# An antibody Fv against a Lactobacillus DUF1659 protein

The target is a DUF1659 domain-containing protein from Lactobacillus, or possibly one domain of it: MKTNLVEQSVKFGFSGAKYKDNLKERTFKNLKLDADAQKVAQVGRALSTLQKDDGLQSAMLIQHHELELDANE

The starting Fv, with its heavy (HC) and light (LC) variable domains each numbered sequentially: VH: EVQLLESGGGLVQPGGSLRLSCAASGFTFSSSDMGWVRQAPGKGLEWVSSIIEIVEADYYADSVKGRFTISRDNSKNTLYLQMNSLRAEDTAVYYCAKSLLGPGYNFIDYWGQGTLVTVSS VL: DIQMTQSPSSLSASVGDRVTITCRASQYIDDDLNWYQQKPGKAPKLLIYSADTLQSGVPSRFSGSGSGTDFTLTISSLQPEDFATYYCQQDYDPEWTFGQGTKVEIK

In silico complex, binder last:
Amino acid sequence: MKTNLVEQSVKFGFSGAKYKDNLKERTFKNLKLDADAQKVAQVGRALSTLQKDDGLQSAMLIQHHELELDANE
Amino acid sequence: EVQLLESGGGLVQPGGSLRLSCAASGFTFSSSDMGWVRQAPGKGLEWVSSIIEIVEADYYADSVKGRFTISRDNSKNTLYLQMNSLRAEDTAVYYCAKSLLGPGYNFIDYWGQGTLVTVSS
Amino acid sequence: DIQMTQSPSSLSASVGDRVTITCRASQYIDDDLNWYQQKPGKAPKLLIYSADTLQSGVPSRFSGSGSGTDFTLTISSLQPEDFATYYCQQDYDPEWTFGQGTKVEIK
Repeated sequence: MKTNLVEQSVKFGFSGAKYKDNLKERTFKNLKLDADAQKVAQVGRALSTLQKDDGLQSAMLIQHHELELDANE
Repeated sequence: EVQLLESGGGLVQPGGSLRLSCAASGFTFSSSDMGWVRQAPGKGLEWVSSIIEIVEADYYADSVKGRFTISRDNSKNTLYLQMNSLRAEDTAVYYCAKSLLGPGYNFIDYWGQGTLVTVSS
Repeated sequence: DIQMTQSPSSLSASVGDRVTITCRASQYIDDDLNWYQQKPGKAPKLLIYSADTLQSGVPSRFSGSGSGTDFTLTISSLQPEDFATYYCQQDYDPEWTFGQGTKVEIK
């Protein structure tokens, strides 16, 4: 059975004293489908350095795959 | 002083095309998320499109998806909106909008004065 | 798509009145809610971001509260220059959806 990646998004958790409970979650939909987990983590770290005292606490890559159904299966 | 100046609006027939430009100055253009918000005469604000540079992603309202294309040229400090297959309901003032790039706050901190697009037969 | 619903659509009040405008999100948006003021013929102006943080230069009679799905903009003592339309806007995702607006008229 063949699968095709059709959508991916990432949810970042950013740490910082200015945020409620010291955590701000941000979701970015419609990421380029060729972005792998390592590149996504590098983007999250880069985003965390744009404001003072922020850090990257977590990153979750969310992928949707379409199953290609064969007429004989 | 932050300035956003829209241009390219005008009168166009249904099915036609326009390209809006937003010339930006007074801030580091590449460190800001950008977008377009429109307002039909006598109506409220409607988000049209956003471009989030660092994640290399473009976002569109369902009403314009497939017809409008947002882009930016960092060497010219300019944001664009290519509008194709225009419809009467696209008639609006189009505002260029800037927000702070970063994980925390993505509020629109500066707005342009707007450019009027009228789609009429 | 996150939908933002403002209430009321319009109101009339006297100078000195306390005015309250509400905004409800169709899903949880944390405190990622901003308020804008727009006067006729002008571009919108940011008043409050992150639900309760006052933008620089905005008079202290404006305040915001709420989190999750229910948010409130309050003007503690309405002034003649506060005649405007007010919009809430979510920035929980990159789609920046707006409420339909609340028109405030001074009696």

Every structure and outcome here is a computational prediction, and none comes from an experiment.

## The third loop of each chain

Does HC Y105->D cost us any predicted binding? No, it holds about level. In CDR-H3, the tyrosine only grazes target K18 and Q51, while aspartate hydrogen-bonds to Q51. The new bond brings no clear advantage, so the starting design remains the incumbent, our best so far.

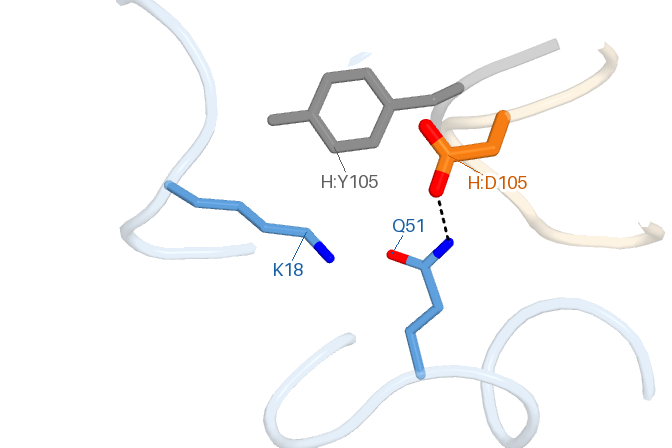
HC Y105->D near target K18 and Q51, with the old side chain gray, the new one orange and target residues blue. Dashes in these pictures mark polar contacts in a single prediction; the text counts only contacts that most of the models share.

How does HC G104->H, next door, alter recognition of the target? Predicted recognition is essentially unchanged. The glycine brushes target Y19, K24 and R26. The mutant cannot be placed reliably, so we cannot say what the histidine ring touches, and we keep glycine.

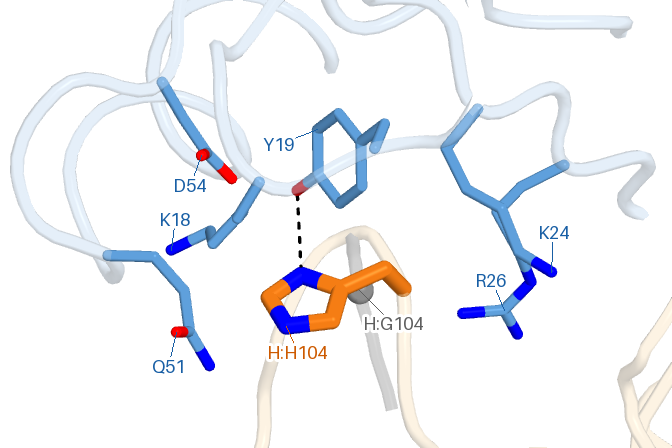
HC G104->H with target Y19, K24, R26 and Q51.

How does LC D91->W stack up against the incumbent on predicted binding? Roughly level, and it is set aside. This CDR-L3 aspartate makes only glancing contact with target R26. Tryptophan can stack against arginine, but the mutant's pose is too uncertain to show that here.

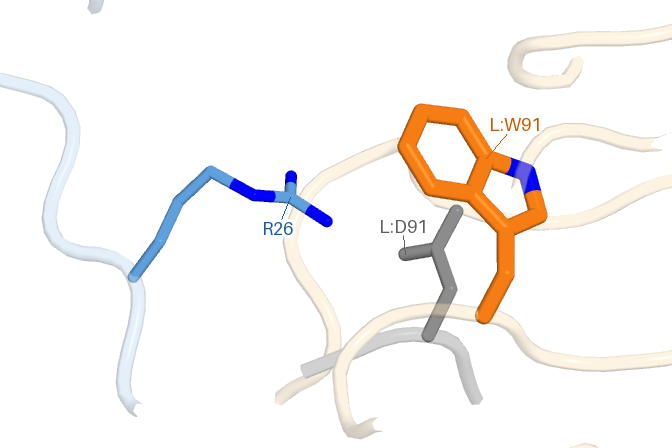
LC D91->W beside target R26.

Does HC N106->K gain or lose predicted affinity? Neither, and the incumbent stays. The CDR-H3 asparagine lies at the fringe of target R26. We might expect lysine to repel that arginine, but no penalty appears, and no dependable pose tells us why.

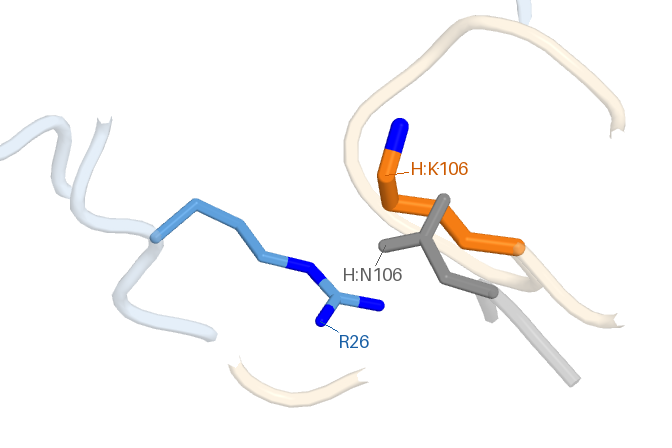
HC N106->K beside target R26.

## CDR-H2 and the surrounding loops

Does HC A57->D + HC L101->F + LC D31->R cost us predicted binding? No, it holds without improving. In the incumbent, HC A57 in CDR-H2 skims target K29 and N30, HC L101 in CDR-H3 rests on helix residue L50, and LC D31 in CDR-L1 pairs with K24. Reversing that last charge rules out the salt bridge, but with three mutations and an unresolved pose, we cannot separate their effects. None is kept.

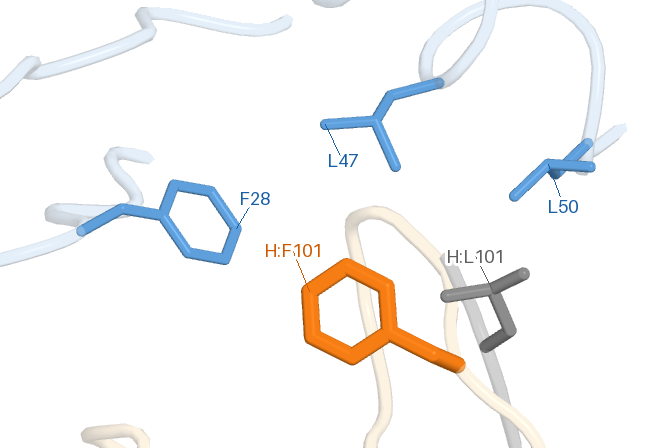
HC L101->F with target F28, L47 and L50.

How does HC E56->Y + HC G104->R + LC Y92->F alter recognition? Predicted recognition stays much the same, so we keep the incumbent. HC E56 gives up the charge behind its salt bridge to target K32, while HC G104 and LC Y92 in CDR-L3 had only light contacts, both including R26. The model does not settle on where the replacements sit.

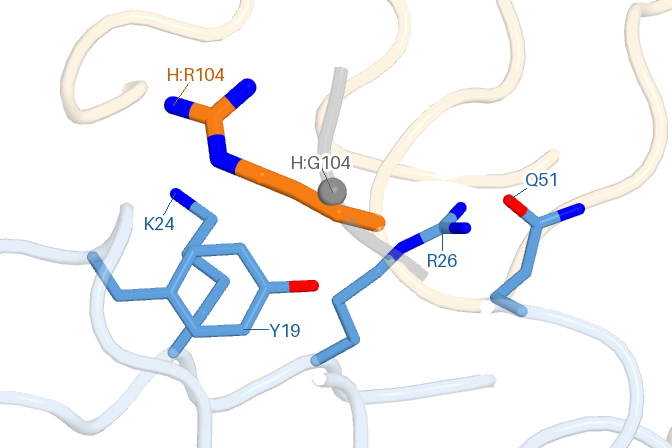
HC G104->R with target Y19, K24, R26 and Q51.

Where does HC Y59->P stand against the incumbent? Behind it on predicted binding, and it is dropped. This CDR-H2 tyrosine lies against target K29 and hydrogen-bonds to its backbone. Proline has neither the reach nor the hydroxyl, and it constrains the binder's own backbone. Any of these could explain the loss, though the mutant has no reliable pose to check.

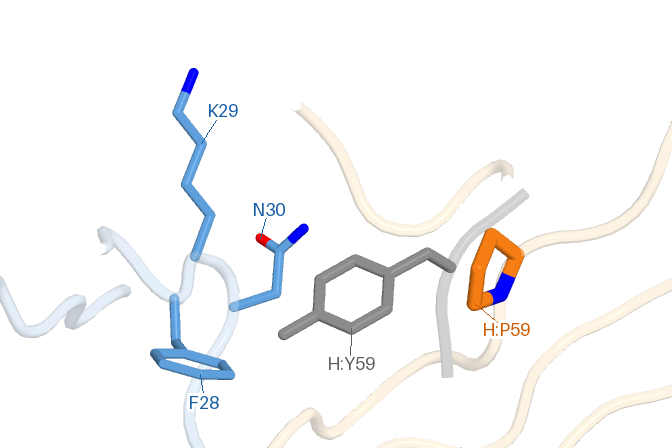
HC Y59->P with target F28, K29 and N30.

Does HC V55->Y + HC E56->I + LC D32->M gain or lose predicted affinity? Neither, so it is not adopted. HC V55 packed against target F28 and V43, whereas tyrosine just grazes K32. HC I56 trades the K32 salt bridge for a backbone hydrogen bond to that residue and packing on L31 and V43. In CDR-L1, LC M32 leans on R26 instead of pairing with K24. Meanwhile HC A57 gains target L31, and HC I54 leaves A46 and L47. The gains and losses seem to cancel.

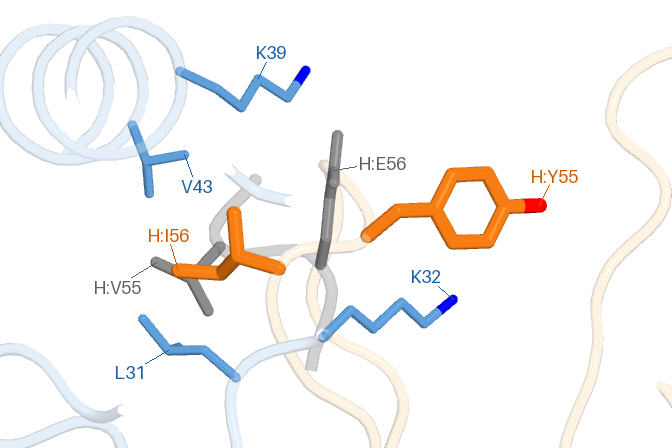
HC E56->I and HC V55->Y with target L31, K32, K39 and V43, the old binder laid onto the new pose.

## CDR-H3 and CDR-L1

Does HC G104->S cost us any predicted binding? No, it brings a large gain and becomes the incumbent. Where glycine only brushed the target, serine packs against Y19 and hydrogen-bonds to Q51. LC D32 also gains a salt bridge to target R26, and LC P94 reaches F28. Histidine, and arginine in combination, gave no such gain, so a small hydroxyl side chain seems to suit this space and may steady the neighbouring contacts.

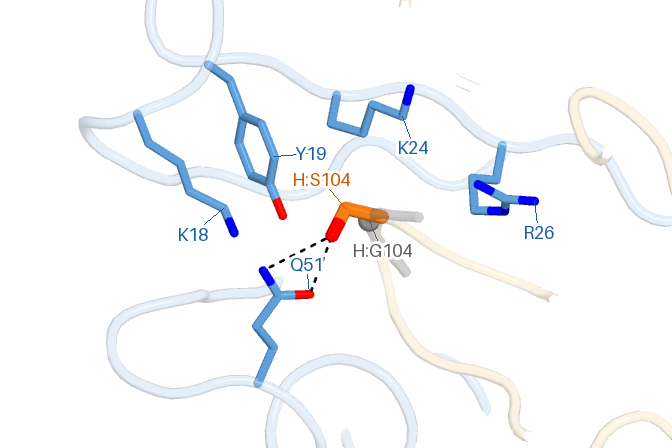
HC G104->S with target Y19, K24, R26 and Q51.

How does HC Y59->F + HC L101->K + HC N106->T alter recognition? Predicted recognition worsens sharply, and we keep the incumbent. Phenylalanine lacks the hydroxyl that HC Y59 offers the target's K29 backbone. Lysine puts a charge where HC L101 now packs against hydrophobic F28 and L47. HC N106 had only slight contact with R26. The first two are plausible culprits, but neither is isolated and the pose is uncertain.

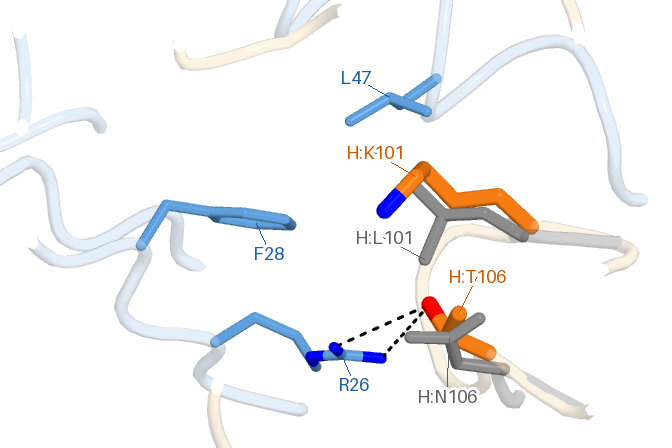
HC L101->K and HC N106->T with target R26, F28 and L47.

How does LC D32->E compare with the incumbent on predicted binding? It falls behind, so aspartate stays. Glutamate keeps the salt bridges to target K24 and R26 and adds packing on K24, while the backbone at HC G102 and Y105 gains hydrogen bonds to R26. However, LC D31 loses its bridge to K24, and HC P103 loses target D54. The longer side chain may disturb its neighbours even though the charge is the same.

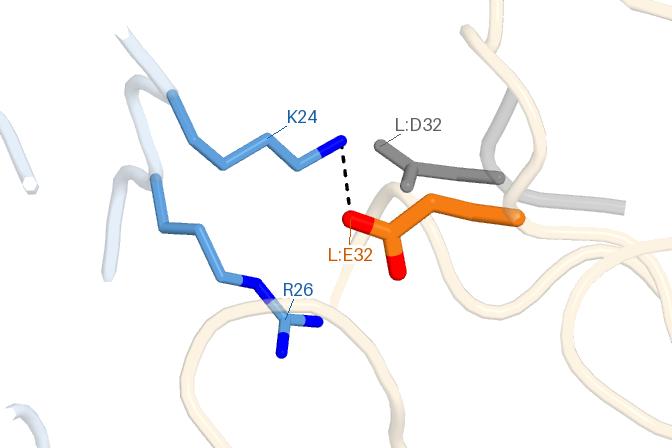
LC D32->E with target K24 and R26.

## Around the target's F28

Does HC I52->L + HC E56->Q + LC D91->M gain or lose predicted affinity? It loses a great deal and is discarded. Leucine in CDR-H2 packs against target F28, which isoleucine only grazed. But glutamine drifts from K32, and methionine loses the backbone-mediated hydrogen bond that LC D91 now makes with R26. HC G102 gains a bond to R26, and HC I54 loses target A46. Removing acids that face basic residues may hurt, although both positions tolerated uncharged replacements in the starting design.

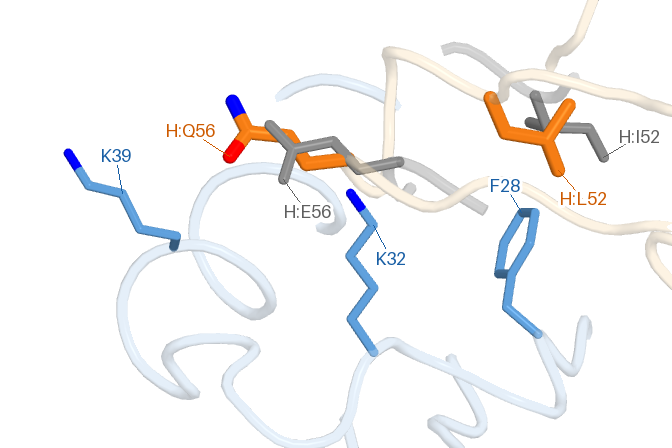
HC E56->Q and HC I52->L with target F28, K32 and K39.

Does HC I52->L alone cost us predicted binding? No, it holds level, and the incumbent stays. Leucine again meets target F28, and HC V55 gains V43, but LC D32 loses its bridge to R26. This suggests that the previous loss involved HC E56->Q, LC D91->M or the combination.

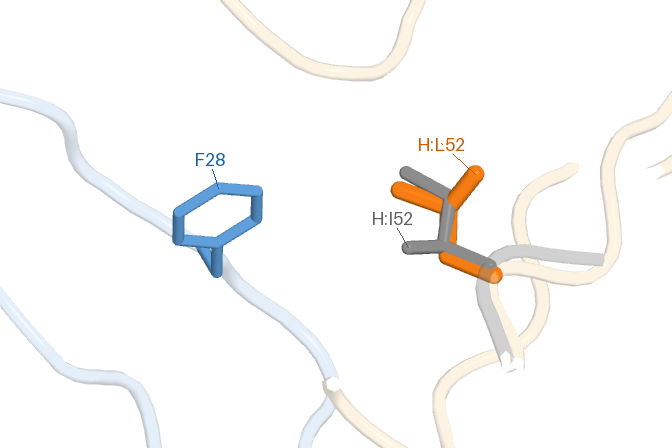
HC I52->L beside target F28.

How does HC A57->W alter recognition? Predicted recognition becomes much worse, and we keep alanine. The small side chain just skirts target K29 and N30. A large, rigid indole may not fit beside them, but without a trustworthy pose, crowding is only an inference.

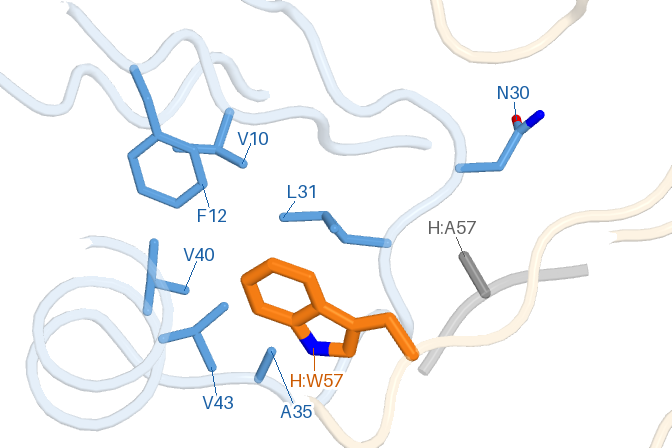
HC A57->W with target F12, N30, L31, V40 and V43.

How does HC I54->L + HC V55->L + HC S99->M stack up on predicted binding? Ahead, and it becomes the incumbent. In CDR-H2, HC L54 keeps target L47 and exchanges A46 for V43, while HC L55 keeps F28 and adds L31 and V43. HC residue 99 makes no lasting target contact as either serine or methionine, and LC D93 gains a salt bridge to K29. Fuller hydrophobic packing is a likely reason, but no single mutation can take the credit.

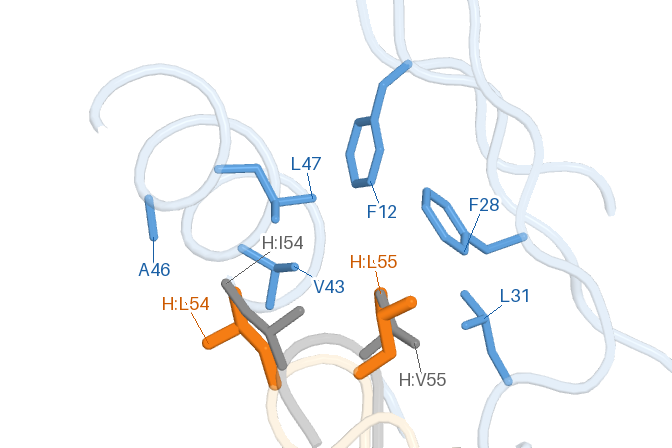
HC V55->L and HC I54->L with target F28, L31, V43, A46 and L47.

Does HC A57->I gain or lose predicted affinity? It gains, and we carry it forward. Alanine scarcely reached target N30, whereas isoleucine packs against N30 and L31. HC L55 shifts from L31 to F12, and the HC S104 backbone bonds to Q51, though HC I52 loses F28 and HC L54 loses L47. Since tryptophan did badly and aspartate in combination changed little, a medium-sized aliphatic side chain appears to fit best.

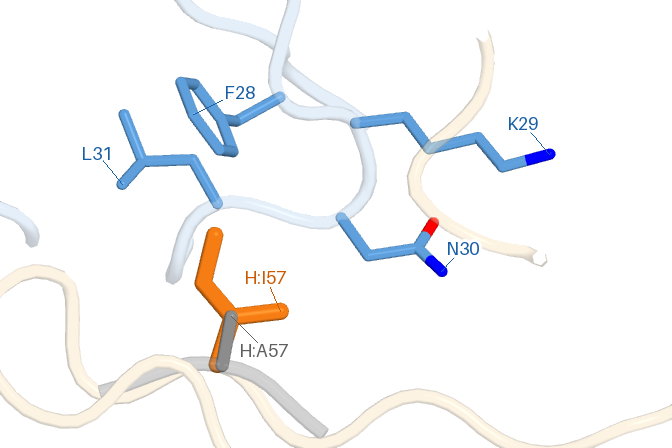
HC A57->I with target F28, K29, N30 and L31.

## CDR-H3 beside the target's Q51

Does HC Y105->T cost us any predicted binding? Yes, it falls, so tyrosine stays. The ring now packs against target Q51, while threonine only brushes Q51 and R26. Aspartate was tolerated when the ring scarcely touched the target and could itself bond to Q51. Threonine seems to give up an established contact without replacing it.

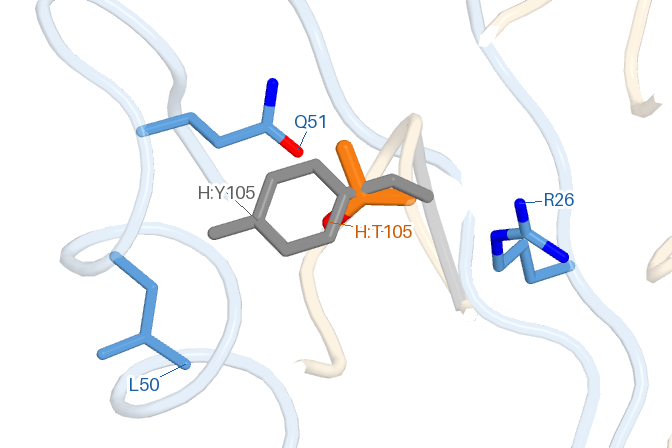
HC Y105->T with target R26, L50 and Q51.

## What the target asks of a binder

The best design carries HC I54->L + HC V55->L + HC A57->I + HC S99->M + HC G104->S. It has a confidently modelled interface and is predicted to bind far better than the start.

Its sequence: VH: EVQLLESGGGLVQPGGSLRLSCAASGFTFSSSDMGWVRQAPGKGLEWVSSIIELLEIDYYADSVKGRFTISRDNSKNTLYLQMNSLRAEDTAVYYCAKMLLGPSYNFIDYWGQGTLVTVSS VL: DIQMTQSPSSLSASVGDRVTITCRASQYIDDDLNWYQQKPGKAPKLLIYSADTLQSGVPSRFSGSGSGTDFTLTISSLQPEDFATYYCQQDYDPEWTFGQGTKVEIK

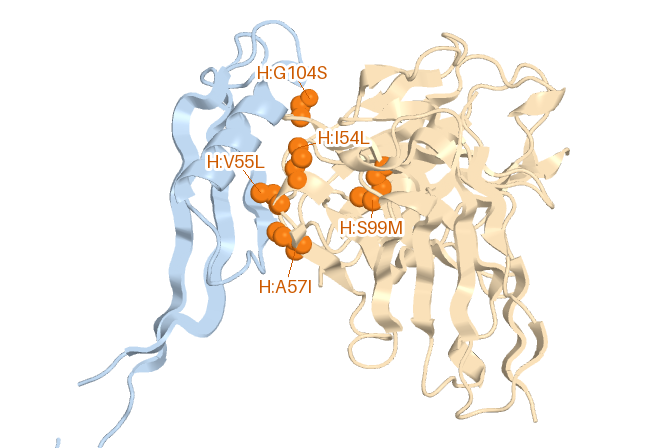
The whole final complex, with the target pale blue, the binder pale orange and the side chains that differ from the start as orange spheres.

So what do the predictions favor? First, medium-sized nonpolar side chains over the target's strands and helix. HC L54 and L55 together cover target F12, F28 and V43, HC I57 meets N30 and L31, and HC L101 and P103 cover F14, F28 and L47.

Second, they favor well-placed hydroxyls and rings: a small serine at HC 104 against target Y19 and Q51, tyrosine at HC 105 against Q51, and tyrosine at HC 59 bonding to the K29 backbone.

Third, the favored design sets acids against the target's basic residues. LC D30, D31 and D32 pair with K24, LC D32 and D91 with R26, LC D93 and E95 with K29, and HC E56 with K32. Several of these were replaced without loss early on, so not every bridge is shown to be essential.

The predictions argue against tryptophan at HC 57, proline at HC 59, threonine at HC 105 and the longer glutamate at LC 32. Lysine at HC 101, phenylalanine at HC 59, and removing the acids at HC 56 and LC 91 together are also suspect, though that evidence comes only from combined mutations.